Target: virion structural protein from unclassified Caudoviricetes.

Target sequence: MATVFKSINSRVIGTTPVKISNYNVPASTTATVIGFSVANLLIASVNVDVYVNDGTNNIYIVKNAPIIQGSSLVLVGGDQKLVLMPGYSLYIVSSTAASIDAYVSLMESS

Starting minibinder sequence: SEAYRERVRQRAILQHLEQLAKFVKKEGDPELFEMFLASLKNVPGISPETEAKAREMAIEIWNQ

Computed backbone of the complex, before any changes:
């Protein structure tokens, strides 16, 4: 069994959905997300959607979730884990242009 | 302002790494801890000051 620790991110995300770091879970690999945070870069509140794409469907982690100014939304932290199967990807979009950064830490097991 | 955005980014990075450091401590695997520490220099957008703070914080949490 091999484990690889990875940090992936996308910066200055706006109103067009972004596949975070253009990342897909590799074949024959399980990715365990151990940290997932979204920072609001603006002095105004924004709303965000975050979803997993499994190759066919979008499965929302949060939809229309508010992040107040100067704050971050922690989607995965502490004891929480999110397991992604081969081919899965993460998407994020904001209600407001150029408003958020997304940061993801994961372990790949193959 | 750009200065404001940068401060928010660095704070967000540090908060994110704190959560990750707590996870690593709970797992208790020394190899995972070493991998986490080695990864800090490769965190996109991290400043040298924030990296140093994160390293100190991670070690403090690990030794709790």
């Amino acid at each position: 069994m091999a484990t690889v620790f990875k940090s992936i991110n996308s910066r200055v995300i706006g109103t067009t959905p972004v596949k975070i770091s253009n990342y897909n879970v590799p074949a024959s690999t399980t990715a365990t997300v151990i940290g997932f945070s979204v920072a609001n870069l603006l002095i105004a509140s924004v709303n965000v959607d975050v979803y997993v794409n499994d190759g066919t469907n979008n499965i929302y982690i949060v939809k229309n979730a508010p992040i107040i100014q100067g704050s971050s939304l922690v989607l995965v932290g502490g004891d929480q884990k999110l397991v992604l199967m081969p081919g899965y990807s993460l998407y994020i979009v904001s209600s407001t242009a150029a408003s958020i950064d997304a940061y993801v830490s994961l372990m790949e097991s193959s | 302002s750009e200065a404001y955005r940068e401060r928010v980014r660095q704070r967000a990075i540090l908060q994110h790494l704190e959560q990750l450091a707590k996870f690593v401590k709970k797992e208790g695997d020394p190899e995972l801890f070493e991998m986490f520490l080695a990864s800090l220099k490769n965190v996109p957008g991290i400043s040298p000051e924030t990296e140093a703070k994160a390293r100190e914080m991670a070690i403090e949490i690990w030794n709790q």

All structures were computed rather than measured, and every effect on binding is a prediction drawn from them.

## Variant 1: M35I

Binder M35, in helix 2, only grazed target T3 and F5. M35I was predicted to destabilize the complex, and the starting design remained the running best. The variant could not be placed reliably on the target, so no contacts were available to explain the loss.

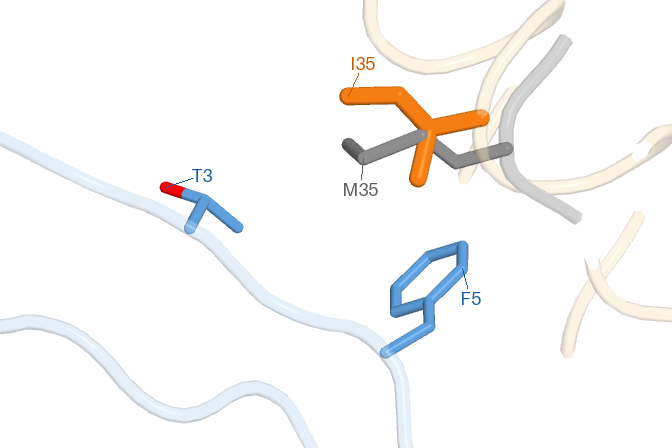
M35I beside target T3 and F5, with the old side chain in gray, the new one in orange and target residues in blue. In every panel, a dashed line is a polar contact in that particular model; only those that persist from model to model count as bonds in the text.

## Variant 2: E56K

Binder E56, in helix 3, had no persistent contact with the target. With E56K, the design was predicted to bind about as well as before, and the change was not kept. The lysine was equally uninvolved, probably explaining why the charge reversal was tolerated, although binder Q19 lost its hydrogen bond to the target G78 backbone.

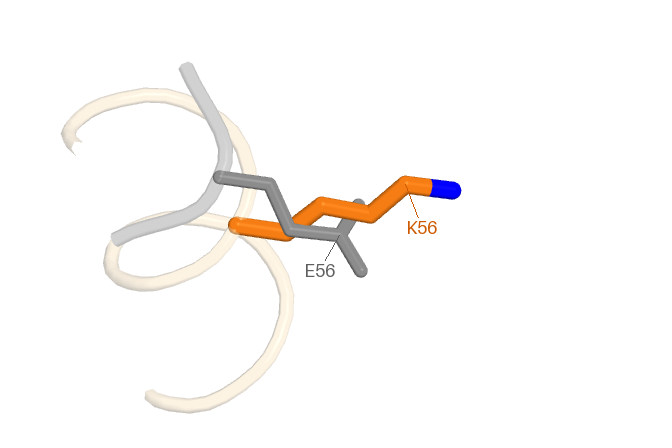
E56K, with no target residue near enough to be drawn.

## Variant 3: Y4G

Binder Y4, early in helix 1, rested against target I43. In silico, Y4G lowered affinity, and it was discarded. No dependable binding pose emerged. Removing the ring presumably cost the hydrophobic contact, and glycine may also have loosened the helix.

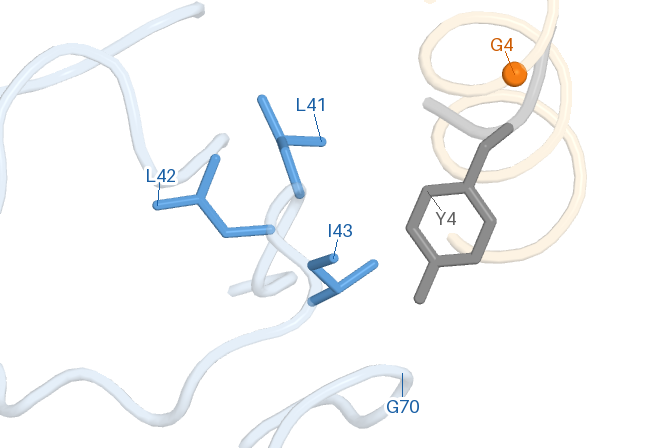
Y4G near target L41, L42, I43 and G70.

## Variant 4: Y4L and R9Y

In helix 1, binder Y4 touched target I43, while binder R9 lay against target L41 and the like-charged target R11 and formed a salt bridge with target D101. The predicted effect on binding was strongly unfavorable, and neither change was kept. The bound arrangement was uncertain. Tyrosine cannot preserve the salt bridge, but that likely cost could not be separated from the effect of Y4L.

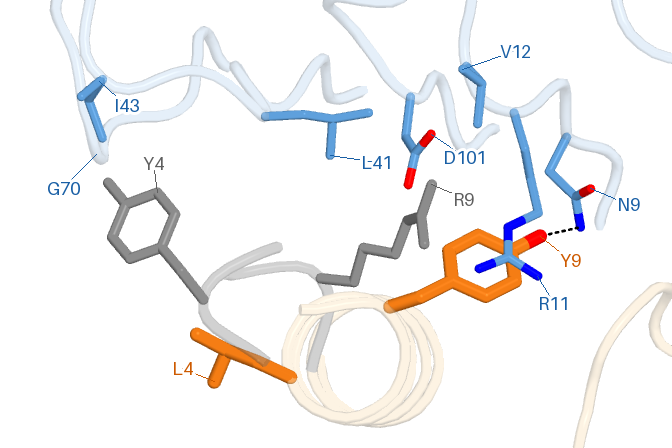
R9Y and Y4L with target N9, R11, V12, L41, I43, G70 and D101.

## Variant 5: R5E, L20A and P44R

In binder helix 1, R5 skimmed target L41 and L20 pressed against target I34 and S105. Binder loop residue P44 met target N9. Together, the changes were predicted to stabilize the complex greatly, and this variant became the running best.

Binder A20 still touched target I34 and formed a backbone-to-backbone hydrogen bond with it, whereas E5 and R44 retained their predecessors' contacts. Binder A12 gained contact with target A39 and a backbone hydrogen bond to target S37, and binder R9 now packed against target D101. Binder H16 lost its hydrogen bond to target S37, and binder V8 and K26 lost some packing. The small alanine may have let helix 1 settle closer to the target strands, although it was not tested alone.

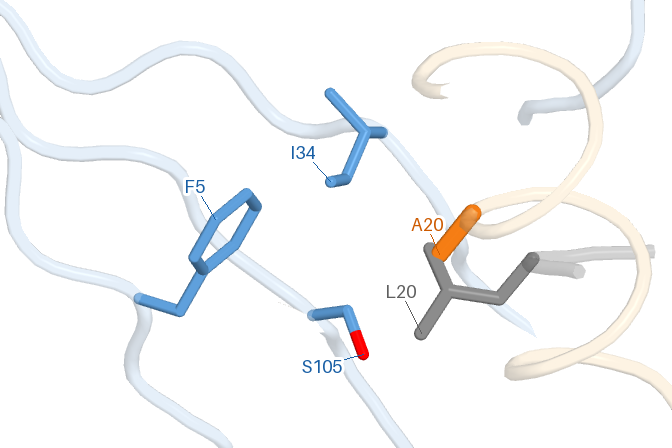
L20A beside target F5, I34 and S105.

## Variant 6: R11K

Binder R11, in helix 1, donated a hydrogen bond to the backbone of target G70. R11K left predicted binding essentially the same and was not adopted. The lysine only brushed that glycine, suggesting that the hydrogen bond was dispensable, at least while a long, positive side chain remained.

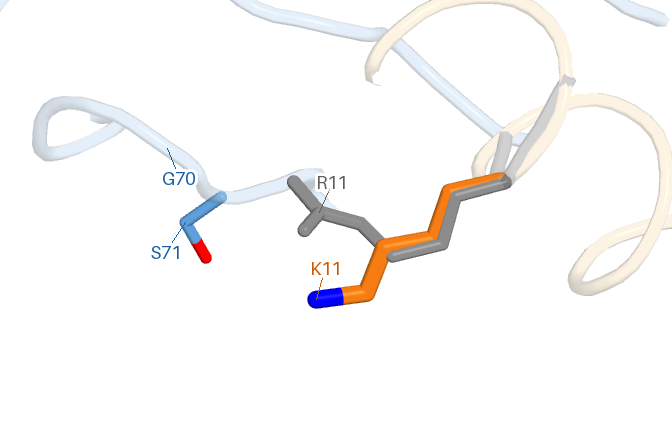
R11K next to target G70 and S71.

## Variant 7: H16N, K26E and R44P

Binder H16, in helix 1, lay across target G35, F36, S37, Y103, V104 and S105, hydrogen bonding to the last. Further along, binder K26 formed a salt bridge with target D79, and binder R44 touched target N9. The changes were not expected to alter affinity appreciably, and the running best stood.

Binder N16 hydrogen bonded to target S105 and to the backbones of target G35 and Y103. Binder E26 made only glancing contact with target G78 and D79, binder P44 met target S7, and binder A12 lost its bond to target S37. Gains at position 16 or 44 may have offset the lost salt bridge.

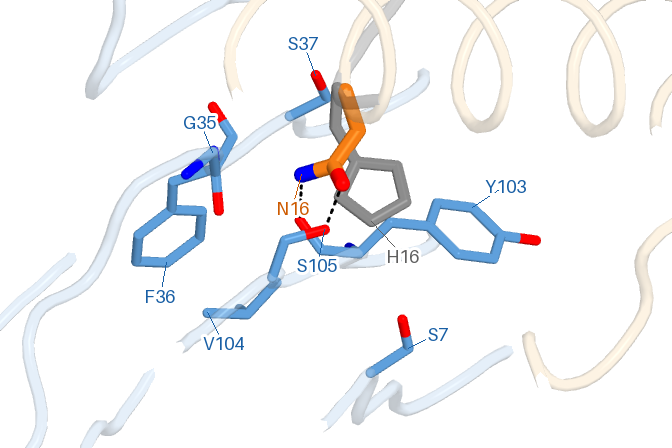
H16N among target S7, G35, F36, S37, Y103, V104 and S105.

## Variant 8: F23E and K26N

Binder F23, in helix 1, nestled against target I34, K81 and M107, and binder K26 paired with target D79. The computed effect on binding was strongly unfavorable, and both changes were dropped.

Binder E23 still touched target I34 and formed a salt bridge with target K81, but no longer reached target M107. Binder N26 had no lasting partner, and binder M35 lost its packing against target T3. Because variant 7 had tolerated losing K26, removal of the aromatic ring was the likelier cause. A surface salt bridge often repays little of the cost of lost hydrophobic packing.

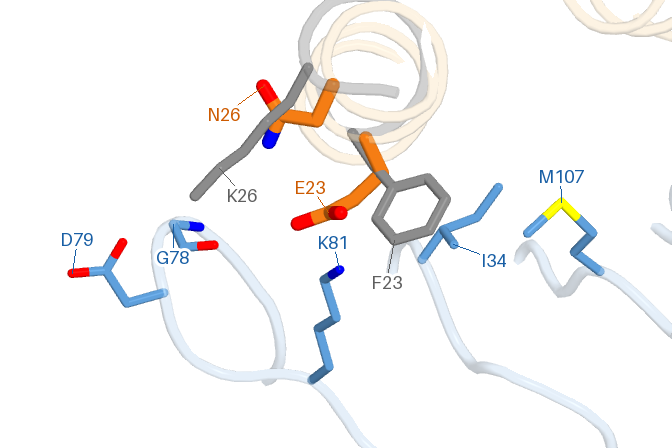
F23E and K26N with target I34, G78, D79, K81 and M107.

## Variant 9: L32V and R44Y

Binder L32, in helix 2, contacted target F5 and M107, while binder R44 lay on target N9. The pair was predicted to destabilize the complex severely and was not retained.

The shorter V32 reached target F5 alone. Binder Y44 spread over target N9, R11, D101 and Y103 and hydrogen bonded to the target S10 backbone. Helix 1 contacts also shifted: binder Y4, V8 and H16 gained interactions, while binder R9 and A12 lost some. Weaker packing at position 32 or displacement of helix 1 by the tyrosine may have outweighed the added contacts.

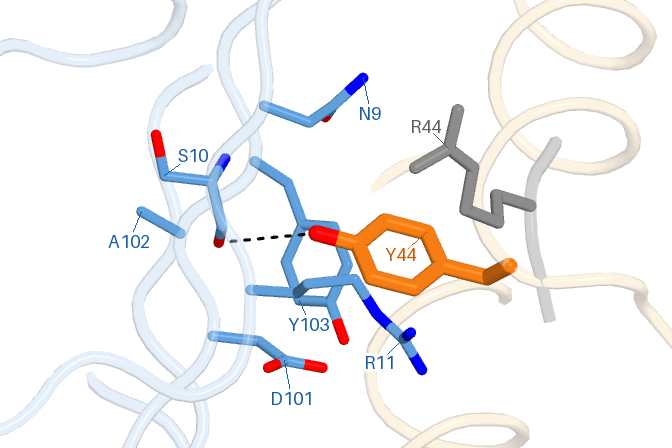
R44Y with target N9, S10, R11, D101, A102 and Y103, the old binder being superimposed on the new pose.

## Variant 10: H16T and N42D

Binder H16 covered the target strands around G35 and Y103 and hydrogen bonded to target S105. Binder N42, in helix 2, had no regular partner on the target. The changes were predicted to make the design bind better, and it became the running best.

Binder T16 sat against target G35, Y103 and V104 and hydrogen bonded to target S37, while D42 stayed unengaged. Binder Q15 traded a hydrogen bond to target S72 for packing against target V74, and binder A12 lost its contacts with target S37 and A39. A compact polar residue plausibly suited this strand surface, though an indirect contribution from N42D could not be excluded.

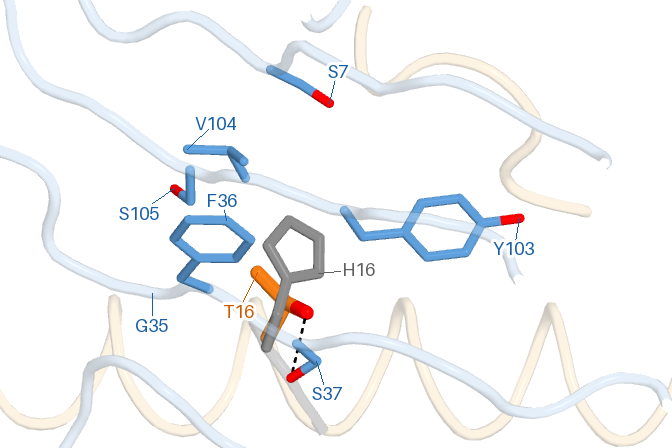
H16T among target S7, G35, F36, S37, Y103, V104 and S105.

## Variant 11: R11D, I13K and M35I

Binder R11 hydrogen bonded to the target G70 backbone, I13 in the same helix leaned on target Y103, and binder M35 lay against target T3 and F5. In silico, the changes lowered affinity sharply, and none was kept.

Binder D11 lost touch with the target, K13 remained on target Y103, and I35 retained only target F5. The backbone bond between binder A20 and target I34 also disappeared. M35I had been unfavorable alone and probably contributed, but the new charges may have added to the loss.

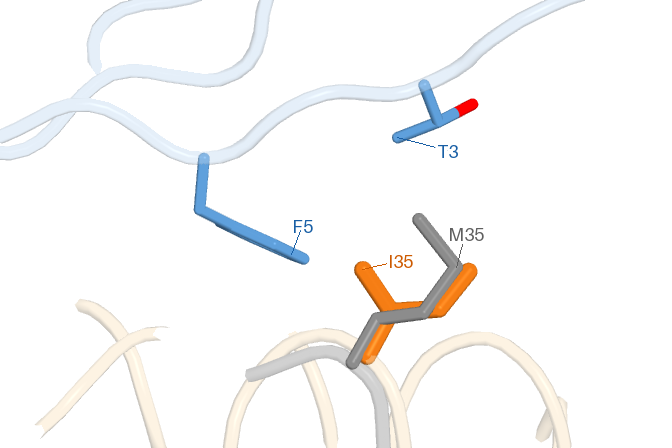
M35I beside target T3 and F5.

## Variant 12: I13E, V24T and R44A

In helix 1, binder I13 and V24 contacted target Y103 and F5, respectively. Binder R44 touched target N9 and by now hydrogen bonded to target S21. The binding prediction was strongly unfavorable, and the variant was set aside. No trustworthy pose was obtained. Placing polar groups against the aromatic target residues was a plausible cause, but no single change could be blamed.

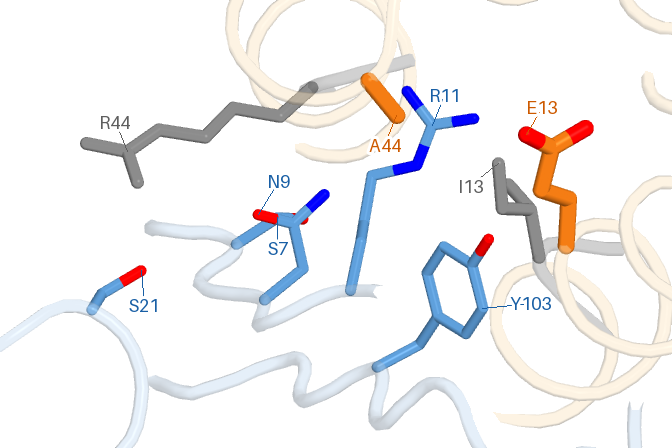
R44A and I13E with target S7, N9, R11, S21 and Y103.

## Variant 13: E5Q and F36L

Binder E5 lightly touched target L41, and binder F36, in helix 2, rested on target F5. The changes were predicted to destabilize the complex and were not carried forward. Binder Q5 packed against target L41 and L36 still met target F5, but binder A20 lost its backbone bond to target I34. Leucine may have supported the helices less well than the aromatic ring, although E5Q could also have mattered.

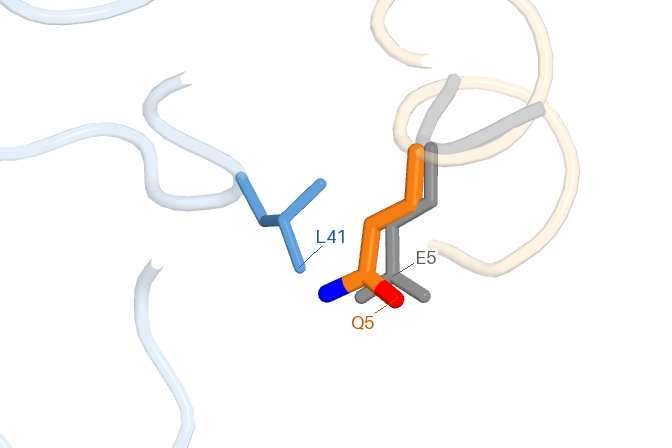
E5Q next to target L41.

## Variant 14: R44P

Binder loop residue R44 contacted target N9 and hydrogen bonded to target S21. R44P, which restored the starting residue, was predicted to make the design bind better and gave the new running best. The proline exchanged those interactions for packing against target S7. Its ring may have fitted this surface more neatly or restrained the loop, although the contacts alone did not settle the reason.

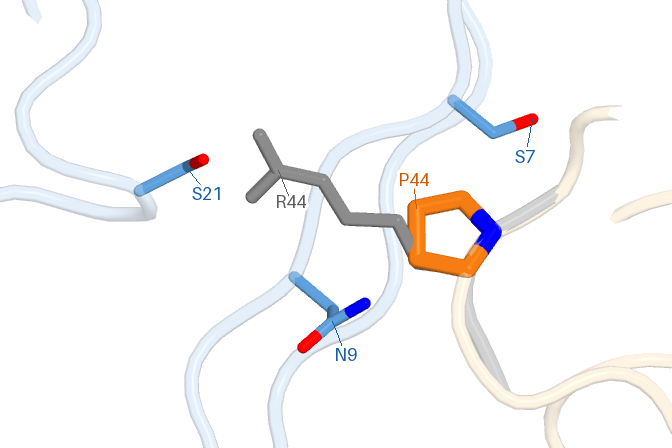
R44P near target S7, N9 and S21.

## Variant 15: R11D, Q19Y and P44L

Binder R11 hydrogen bonded to the target G70 backbone, and binder P44 sat on target S7. Binder Q19, in helix 1, touched target G77 and hydrogen bonded to the target G78 backbone. Modeled affinity fell steeply, and the changes were discarded. The variant found no well-defined position on the target. Tyrosine may have been too bulky for the target's glycine loop, and R11D, shared with variant 11, was also suspect.

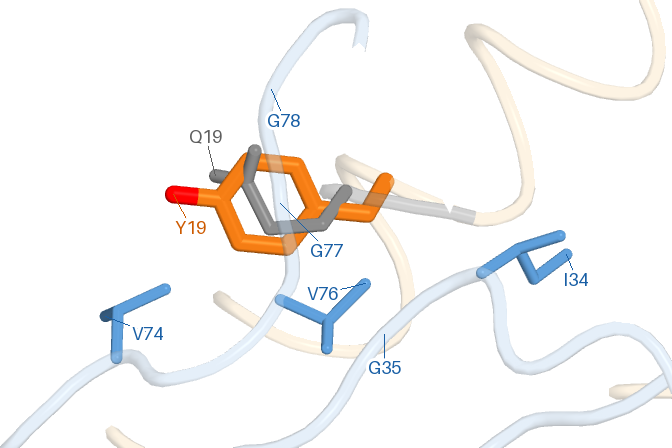
Q19Y with target I34, G35, V74, V76, G77 and G78.

## Variant 16: L17F and P44D

Binder L17, in helix 1, just reached target S7 and S105, and binder P44 rested on target S7. The predicted effect on binding was about neutral, leaving the running best in place. Binder F17 packed against both serines, whereas D44 only skirted target S7 and N9. Binder F23 and K26 gained packing against target K81 and D79, respectively. Better filling at position 17 may have balanced the loss of proline.

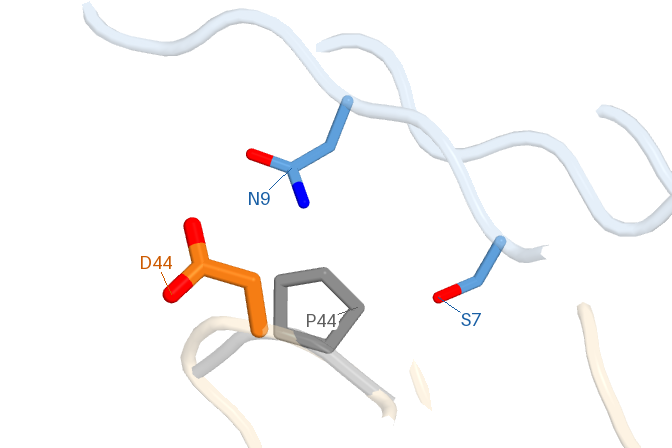
P44D beside target S7 and N9.

## Variant 17: A20I

Binder A20 lay against target I34, and their backbones shared a hydrogen bond. A20I was predicted to destabilize the complex greatly and was rejected.

The isoleucine contacted target F5, I34 and S105, but the backbone bond was gone. Binder Q19 and F23 gained packing, while binder Q15 and L32 lost it against target V74 and M107, respectively. Together with variant 5, this suggested that a bulky residue here held helix 1 away from its preferred position.

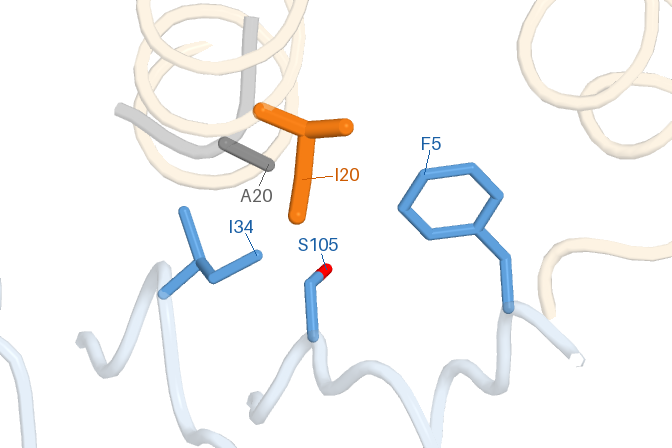
A20I beside target F5, I34 and S105.

## Final design

Variant 14 was the best overall. It differed from the start by R5E, H16T, L20A and N42D and was predicted to bind far better.

Final sequence: SEAYEERVRQRAILQTLEQAAKFVKKEGDPELFEMFLASLKDVPGISPETEAKAREMAIEIWNQ

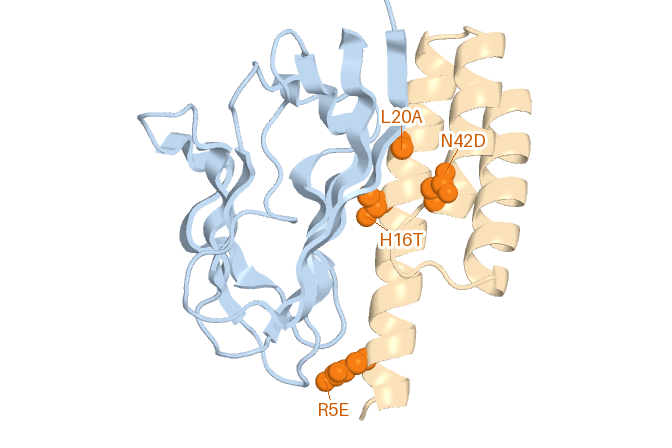
The final complex, with the target in pale blue, the binder in pale orange and side chains that differ from the start as orange spheres.

## What the predictions favored

The predictions favored a helix lying close against the target strands, with small side chains at its center. The clearest preference was for alanine at binder position 20, against target I34. Threonine at position 16, hydrogen bonding to target S37, was favored in combination with N42D.

Hydrophobic residues surrounded this center. Binder F23 covered target I34 and M107, binder V24, L32, M35 and F36 gathered around target F5, and binder A12 and I13 met target Y103. Toward the edges, binder R9 and K26 paired with target D101 and D79, and binder Q19 hydrogen bonded to the target G78 backbone, although K26 appeared replaceable. Proline was preferred to arginine at binder position 44.

Single changes argued against isoleucine at binder positions 20 and 35 and glycine at position 4. Combined changes argued, less specifically, against polar residues at 13, 23 and 24, smaller ones at 32 and 36, aspartate at 11, and tyrosine at 9, 19 or 44. Extra contacts from larger side chains did not reliably improve predicted binding, and a close fit of helix 1 appeared to matter more.